Designing a nanobody against a DUF190 domain-containing protein

The target is a bacterial DUF190 domain-containing protein, with the sequence: MQGFQLSFFTAQDRKHGKQPLAEWLVQEARKLGIGGATVIAASEGFGHDGKLHSAHFVELADQPVEITLAVSTEDAERIFALLAAEKIRVFYVKTPIEFGMTSGN

The starting nanobody, numbered sequentially along its chain, is: QVQLQESGGGLVQAGGSLRLSCAGSGRSLEDYLVAWFRQAPGKEREFVSSITDDGGFIVYRDSVKGRFTIARDNAANAVYLQMNSLKPEDTAVYYCAAKDGEGFSYYWGQGTQVTVSS

Predicted structure:
Amino acid sequence: MQGFQLSFFTAQDRKHGKQPLAEWLVQEARKLGIGGATVIAASEGFGHDGKLHSAHFVELADQPVEITLAVSTEDAERIFALLAAEKIRVFYVKTPIEFGMTSGN
Amino acid sequence: QVQLQESGGGLVQAGGSLRLSCAGSGRSLEDYLVAWFRQAPGKEREFVSSITDDGGFIVYRDSVKGRFTIARDNAANAVYLQMNSLKPEDTAVYYCAAKDGEGFSYYWGQGTQVTVSS
């Protein structure tokens, strides 16, 4: 089917309320009835702030993370509506894709 | 397949109320997530509200939060959108759509016109 890959980029230590934003987003996607989300932790990266962020053995708090989902157009709209209602400003990439399940009968 | 029919649209003055109904047939809506979308002339379709199959999670577009209420009635095989404090900006064709728990695709109704006059 046609839809989008959504990628949200944040830091491990960024919070929404009392929990990490990445964890919150995965939990909310499940509540929305979205079939899956994957969290990818990066060893290094930088973004809009221009600062190098990296994972080190001593501290992982600002480690870059990506949350990625494959969704229909309708469910992409629902995710963005939720983010707007929660007043969350987060960098994202939205890529048109074809996606689906392989036959496993 | 589930089939959906919206009703309850019409003309209303700003500040007024309408209740939209999304009636299911062919299949029970109790196993479906149901969402409302709207489209004004010359604009892209936009999400309004959704309710999960068990009613446990409800989402609203920020601009309707506090004014619109979504509810399901499984005995009537229907989902409702109560729209209060209507504004001219709410003028659109309102569509209900349903997705089953394993699906990615939505089944769509034909839509009902809502017009809010100043």
């Amino acid at each position: 089917m046609q839809g989008f890959q959504l990628s949200f980029f944040t830091a491990q230590d960024r919070k929404h309320g009392k929990q990490p934003l990445a964890e919150w987003l995965v939990q909310e996607a499940r509540k929305l009835g979205i079939g899956g989300a994957t969290v990818i932790a990066a060893s290094e990266g930088f973004g809009h702030d221009g600062k190098l962020h990296s994972a080190h053995f001593v501290e992982l708090a600002d480690q870059p993370v990506e949350i990625t989902l494959a969704v229909s157009t309708e469910d992409a709209e629902r995710i963005f509506a939720l983010l707007a209602a929660e007043k969350i400003r987060v960098f994202y990439v939205k890529t048109p894709i074809e996606f689906g399940m392989t036959s496993g009968n | 397949q589930v089939q959906l029919q919206e009703s309850g649209g019409g003309l209303v003055q700003a500040g007024g109320s309408l209740r939209l109904s999304c009636a299911g047939s062919g299949r029970s809506l109790e196993d479906y997530l149901v969402a409302w979308f709207r489209q004004a002339p010359g604009k892209e379709r936009e999400f309004v509200s959704s309710i999960t199959d068990d009613g446990g999670f409800i989402v609203y577009r920020d601009s309707v939060k506090g004014r619109f209420t979504i509810a399901r009635d499984n005995a009537a095989n229907a989902v409702y959108l109560q729209m209060n404090s209507l504004k001219p900006e709410d003028t659109a064709v309102y569509y209900c759509a349903a997705k089953d728990g394993e699906g990615f695709s939505y089944y769509w109704g034909q839509g009902t016109q809502v017009t809010v006059s100043s």

All structures and binding outcomes here are computed predictions, not measurements.

1. Is the variant with glutamate in place of the binder's Ser50 and arginine in place of its Lys99 better, worse or tied with the starting design? Prediction: far worse. Ser50, in CDR2, hydrogen-bonds to the target's Arg78. Lys99, in CDR3, forms a salt bridge with the target's Asp75 and a hydrogen bond to the Gly33 backbone, close to the like-charged Arg78. The variant has no reliable bound structure, and neither substitution can be blamed alone.

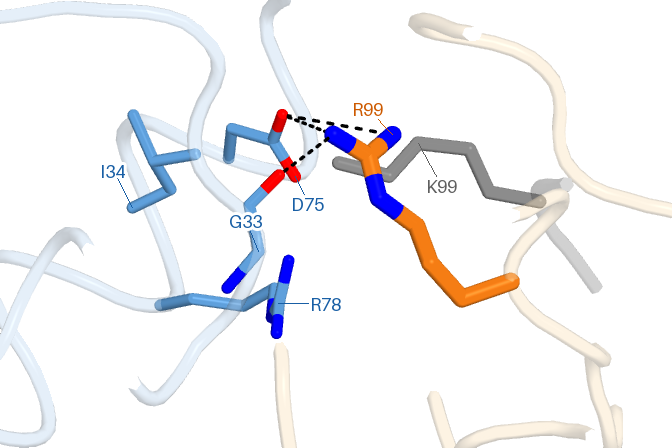
Arginine in place of Lys99, with target residues Gly33, Ile34, Asp75 and Arg78; close-ups show the old side chain in gray, the new in orange and the target's residues in blue. Here and below, any dashes link polar atoms that lie close in one sampled model; the text goes by what most predictions agree on, which may be fewer bonds.

2. Does tryptophan in place of the binder's Phe57 enhance affinity, reduce it or leave it unchanged? Prediction: it reduces affinity sharply. This CDR2 phenylalanine rests against Glu28, Lys31 and Leu32 on a target helix. With tryptophan the complex cannot be modelled confidently, perhaps because the larger ring does not fit.

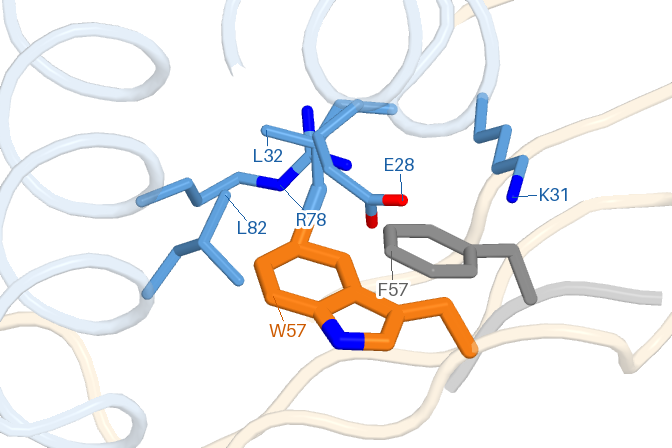
Tryptophan in place of Phe57, with target residues Glu28, Lys31 and Leu32.

3. With lysine in place of its Tyr106, does the binder hold the target more or less avidly? Prediction: much less avidly. This CDR3 tyrosine lies against the target's Glu74 and Asp75 and hydrogen-bonds to Asp75 and Arg78. Lysine might seem suited to the acidic pair, but no dependable binding mode emerges. It lacks the ring and may be repelled by Arg78.

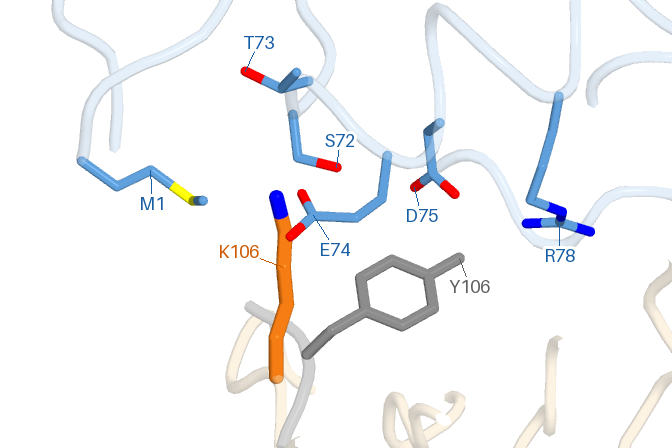
Lysine in place of Tyr106, laid onto the earlier design's pose, with target residues Glu74, Asp75 and Arg78.

4. Does leucine in place of the binder's Tyr106 damage the interface? Prediction: yes, binding likely suffers badly. The binder's placement again becomes uncertain. Leucine offers hydrophobic bulk but cannot make tyrosine's hydrogen bonds to the target's Asp75 and Arg78, so bulk alone seems insufficient.

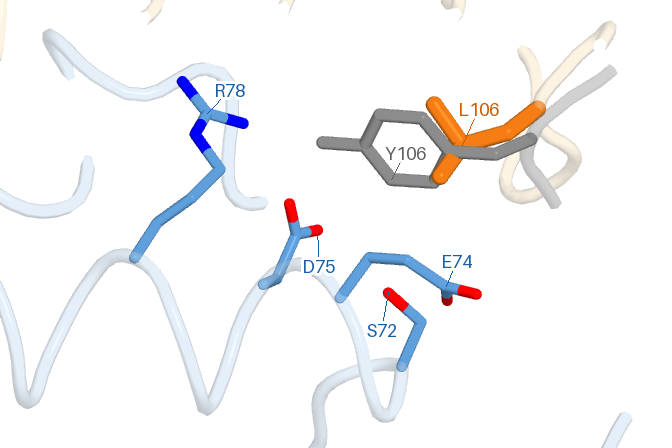
Leucine in place of Tyr106, with target residues Glu74, Asp75 and Arg78.

5. Is the variant with valine in place of the binder's Leu33 better, worse or tied? Prediction: better. In CDR1, leucine presses against the target's Arg78, whereas valine only grazes Arg78 and Leu32. Elsewhere, the binder's Phe47 gains a backbone hydrogen bond with the target's Glu77, its Thr52 meets Leu32 and its Phe57 reaches Leu82, although its Asp62 loses a salt bridge to Lys87. The smaller side chain may let neighbouring residues settle closer. This becomes the best design so far.

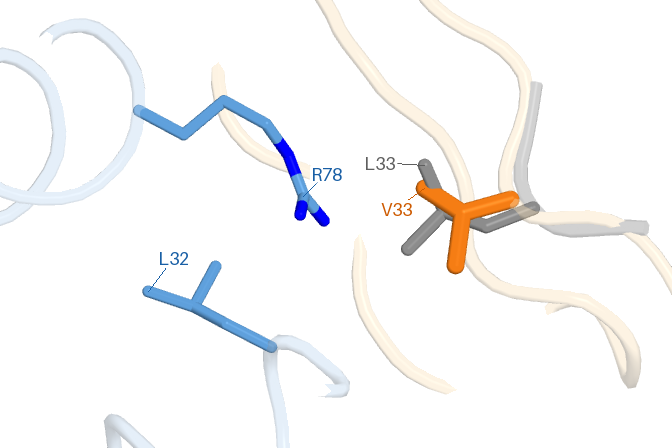
Valine in place of Leu33, with target residues Leu32 and Arg78.

6. Do tyrosine in place of the binder's Phe104 and arginine in place of its Ser105, both in CDR3, enhance or reduce affinity? Prediction: together they enhance it. Tyrosine keeps phenylalanine's packing against the target's Met1 and Phe99 and its backbone hydrogen bond to Ser72, and also reaches Gly35. Arginine, like serine, only brushes Met1. The salt bridge from the binder's Asp62 to the target's Lys87 returns. The credit cannot be divided, and both substitutions join the best design so far.

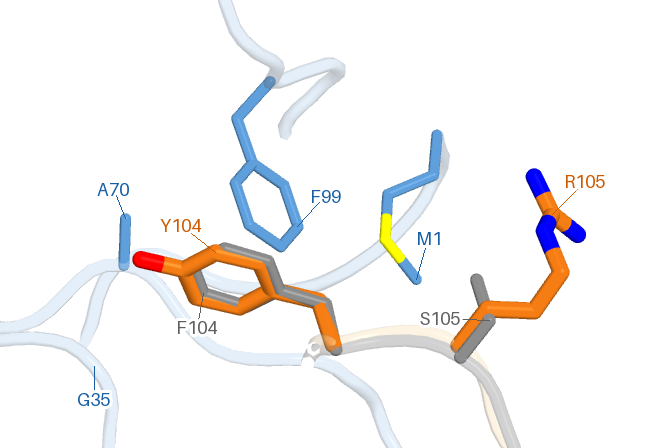
Tyrosine in place of Phe104 and arginine in place of Ser105, with target residues Met1, Gly35 and Phe99.

7. With phenylalanine in place of its Tyr106, does the binder hold the target more or less avidly than the best design so far? Prediction: far less avidly. Only the hydroxyl is removed, yet the variant finds no convincing position on the target. This suggests that the hydrogen bonds to the target's Asp75 and Arg78 are central to tyrosine's role.

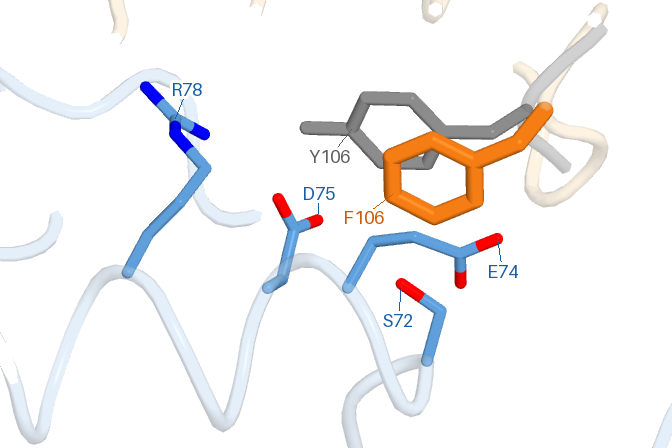
Phenylalanine in place of Tyr106, laid onto the earlier design's pose, with target residues Glu74, Asp75 and Arg78.

8. Does alanine in place of the binder's Ser50 harm the interface? Prediction: yes, probably severely. Serine touches the target's Arg78 and hydrogen-bonds to it, and with alanine the modelled complex is unreliable. Since alanine is nearly the same size, the missing hydroxyl is the likely cause.

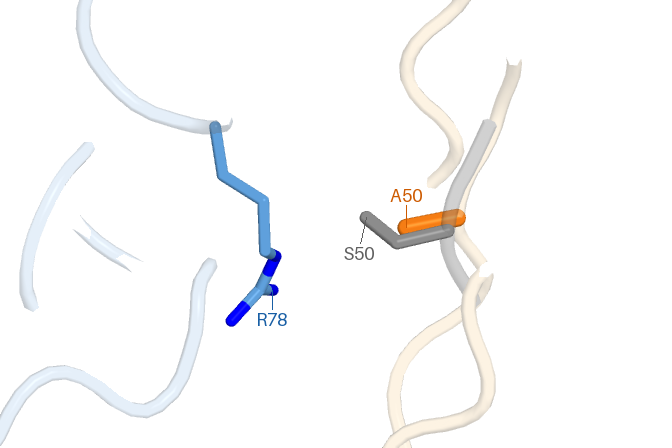
Alanine in place of Ser50, with the target's Arg78.

9. Is the variant with isoleucine in place of the binder's Phe57 and histidine in place of its Tyr106 better, worse or tied? Prediction: far worse. Phe57 had covered the target's Lys31 and Leu32, and Tyr106 had bridged Asp75 and Arg78. No trustworthy structure shows what the replacements do. Histidine may be too short for that bridge, but the two effects cannot be separated.

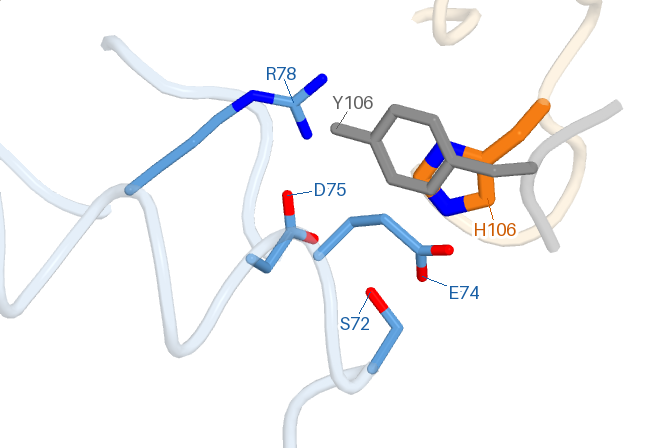
Histidine in place of Tyr106, with target residues Glu74, Asp75 and Arg78.

10. Does glutamine in place of the binder's Phe57 raise affinity, lower it or leave it unchanged? Prediction: affinity stays about the same. Glutamine keeps the contact with the target's Lys31 and gives up the one with Leu32. An aromatic ring therefore seems unnecessary here, and the trouble with tryptophan may have been its size. The best design so far keeps Phe57.

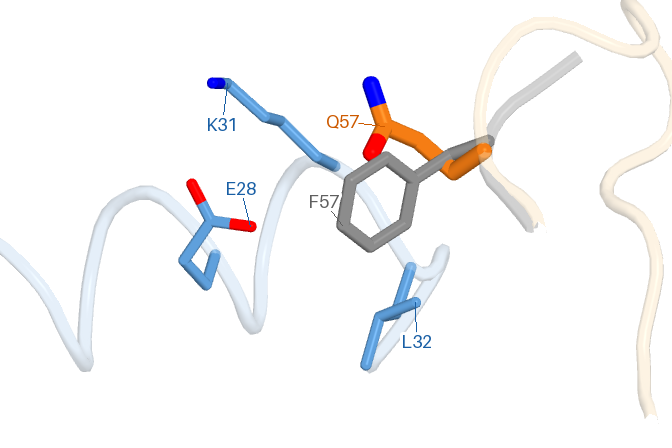
Glutamine in place of Phe57, with target residues Glu28, Lys31 and Leu32.

11. With tryptophan in place of its Ser50, does the binder hold the target more or less avidly? Prediction: much less avidly. The bound arrangement can no longer be modelled with confidence. Tryptophan can stack against arginine, but here it removes the hydroxyl that bonds to the target's Arg78 and probably crowds the site as well.

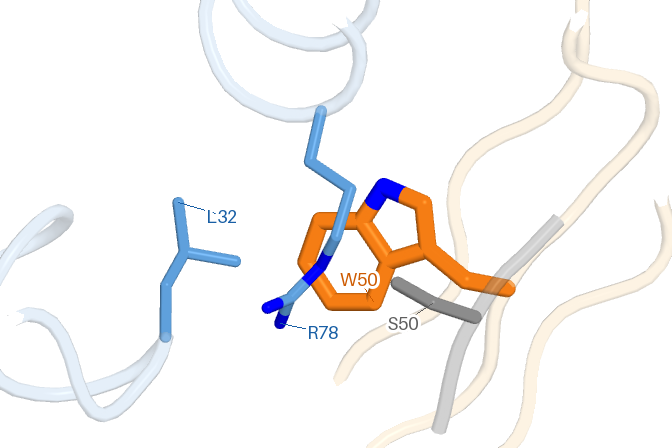
Tryptophan in place of Ser50, with target residues Leu32 and Arg78.

12. Does leucine in place of the binder's Val59 damage the interface? Prediction: no, it likely benefits binding. Valine, in CDR2, contacts the target's Ala81 and Leu82. The longer leucine keeps both and extends to Leu32 and Arg78, apparently filling a largely hydrophobic patch between two target helices. Leu59 is carried into the best design so far.

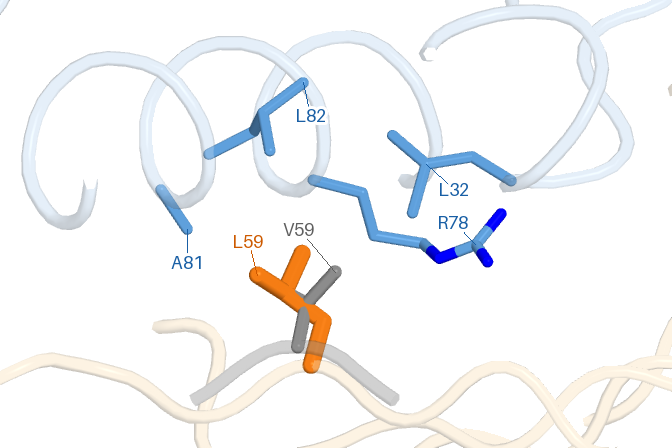
Leucine in place of Val59, with target residues Leu32, Arg78, Ala81 and Leu82.

13. Is the variant with phenylalanine in place of the binder's Glu102 better, worse or tied? Prediction: roughly tied. This CDR3 glutamate makes no lasting contact with the target, while phenylalanine lies against the target's Arg30 and Gly33. The contacts do not explain why the added packing brings no clear gain. Glu102 stays.

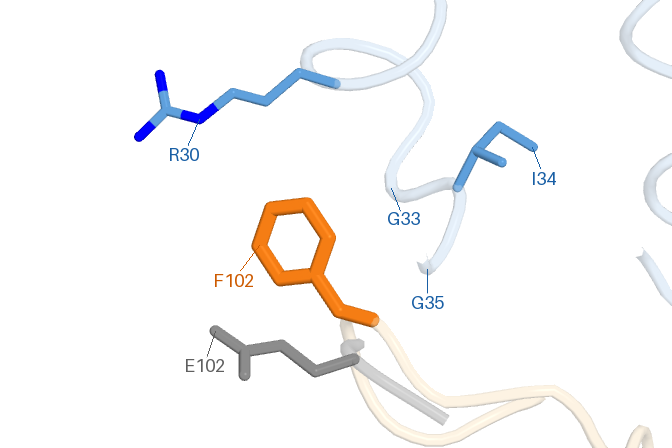
Phenylalanine in place of Glu102, with target residues Arg30 and Gly33.

14. Does arginine in place of the binder's Leu59 enhance affinity, reduce it or leave it unchanged? Prediction: it reduces affinity. Arginine still touches the target's Leu32 and gains a salt bridge with Glu86, but gives up leucine's packing against Arg78, Ala81 and Leu82. The binder's Phe47 also loses its backbone hydrogen bond with the target's Glu77, and its Ser50 no longer packs against Arg78. The salt bridge seems a poor trade for the hydrophobic fit, and Leu59 stays.

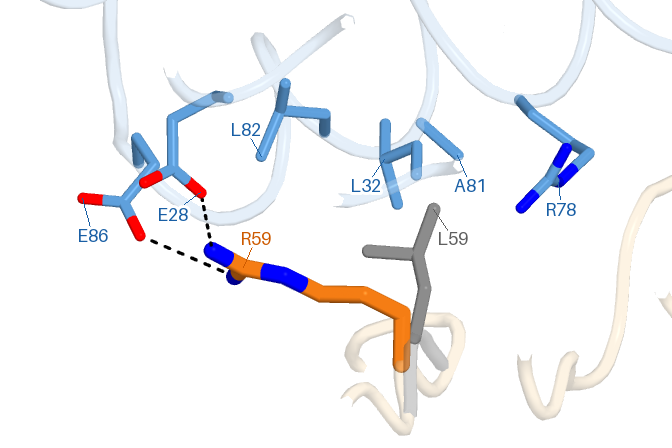
Arginine in place of Leu59, with target residues Leu32, Arg78, Ala81, Leu82 and Glu86.

15. Now that the binder carries Leu59, does phenylalanine in place of its Tyr106 make it bind more or less avidly? Prediction: far less avidly. This time the contacts can be read: the ring sits against the target's Glu74, Asp75 and Arg78, but its hydrogen bonds are gone. The binder's Phe47 again loses its bond with the target's Glu77, and its Ser50 loses its packing against Arg78. Ring packing apparently cannot make up for the hydroxyl.

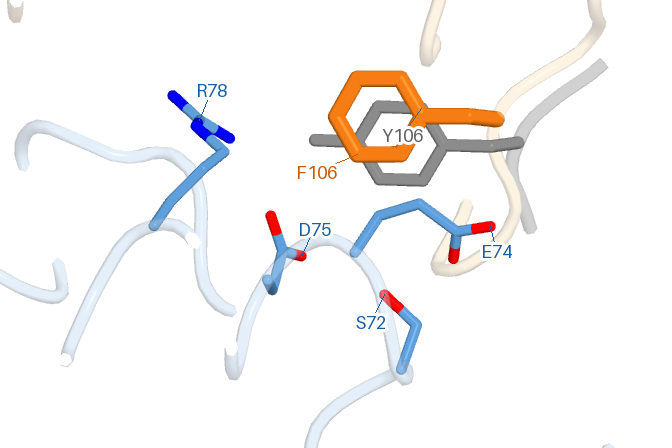
Phenylalanine in place of Tyr106, with target residues Glu74, Asp75 and Arg78.

16. Do arginine in place of the binder's Ser50 and aspartate in place of its Tyr106 damage the interface? Prediction: yes, binding likely suffers greatly. Both original residues hydrogen-bond to the target's Arg78, and the variant yields no credible complex. Arginine could be repelled by Arg78, and aspartate by the target's Glu74 and Asp75, though neither effect is isolated.

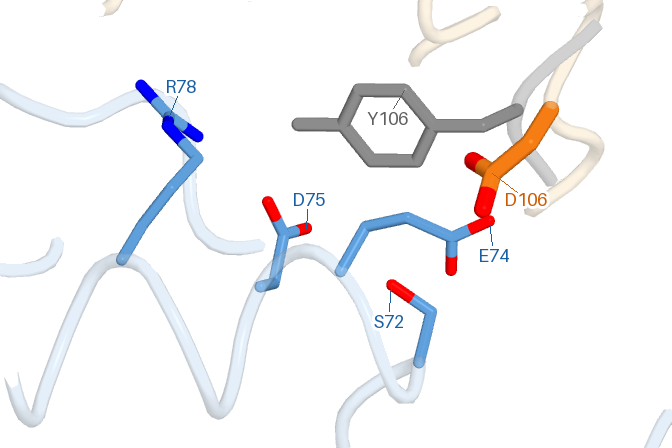
Aspartate in place of Tyr106, laid onto the earlier design's pose, with target residues Glu74, Asp75 and Arg78.

17. Is the variant with asparagine in place of the binder's Tyr106 better, worse or tied? Prediction: far worse. How it would sit on the target is unresolved. Asparagine can form hydrogen bonds, but it probably lacks the reach to bridge the target's Asp75 and Arg78, and it has no ring to lay against Glu74.

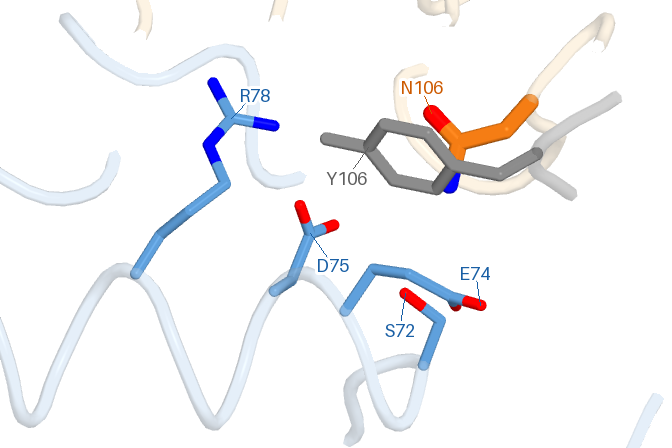
Asparagine in place of Tyr106, with target residues Glu74, Asp75 and Arg78.

The best design overall is variant 12, which carries Val33, Leu59, Tyr104 and Arg105. It is predicted to bind far better than the starting nanobody, with a confidently modelled interface. Its sequence is: QVQLQESGGGLVQAGGSLRLSCAGSGRSLEDYVVAWFRQAPGKEREFVSSITDDGGFILYRDSVKGRFTIARDNAANAVYLQMNSLKPEDTAVYYCAAKDGEGYRYYWGQGTQVTVSS

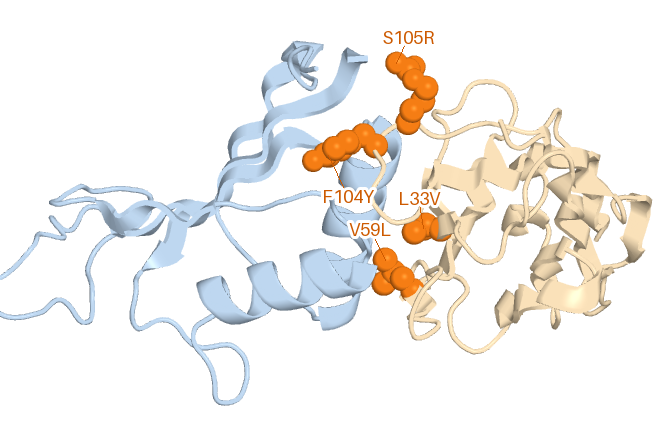
The whole final complex, with the target in pale blue, the binder in pale orange and the side chains that differ from the start as orange spheres.

What does this target want from a binder? Above all, the predictions favor well-placed hydroxyls around the target's Asp75 and Arg78: tyrosine at binder position 106 and serine at 50. Every variant that replaces either is predicted to bind far worse, even when only the hydroxyl is removed.

Around this polar centre, the predictions favor a close fit. Leucine at binder position 59 fills the patch formed by the target's Leu32, Ala81 and Leu82, and valine is preferred to leucine at 33. Tyr104 and Arg105 are favored as a pair near the target's Met1. Position 57 accepts phenylalanine or glutamine, and 102 glutamate or phenylalanine.

The modelled interface also uses the binder's Lys99, which pairs with the target's Asp75, and its framework residues Phe37, Arg45, Phe47 and Trp108, which meet the helix running from Glu74 to Ala81. None of these is tested alone.

The predictions argue against tryptophan at binder positions 50 and 57, and against trading hydrophobic packing for a salt bridge at 59. Most consistently, they argue against giving up the hydrogen bonds to the target's Asp75 and Arg78.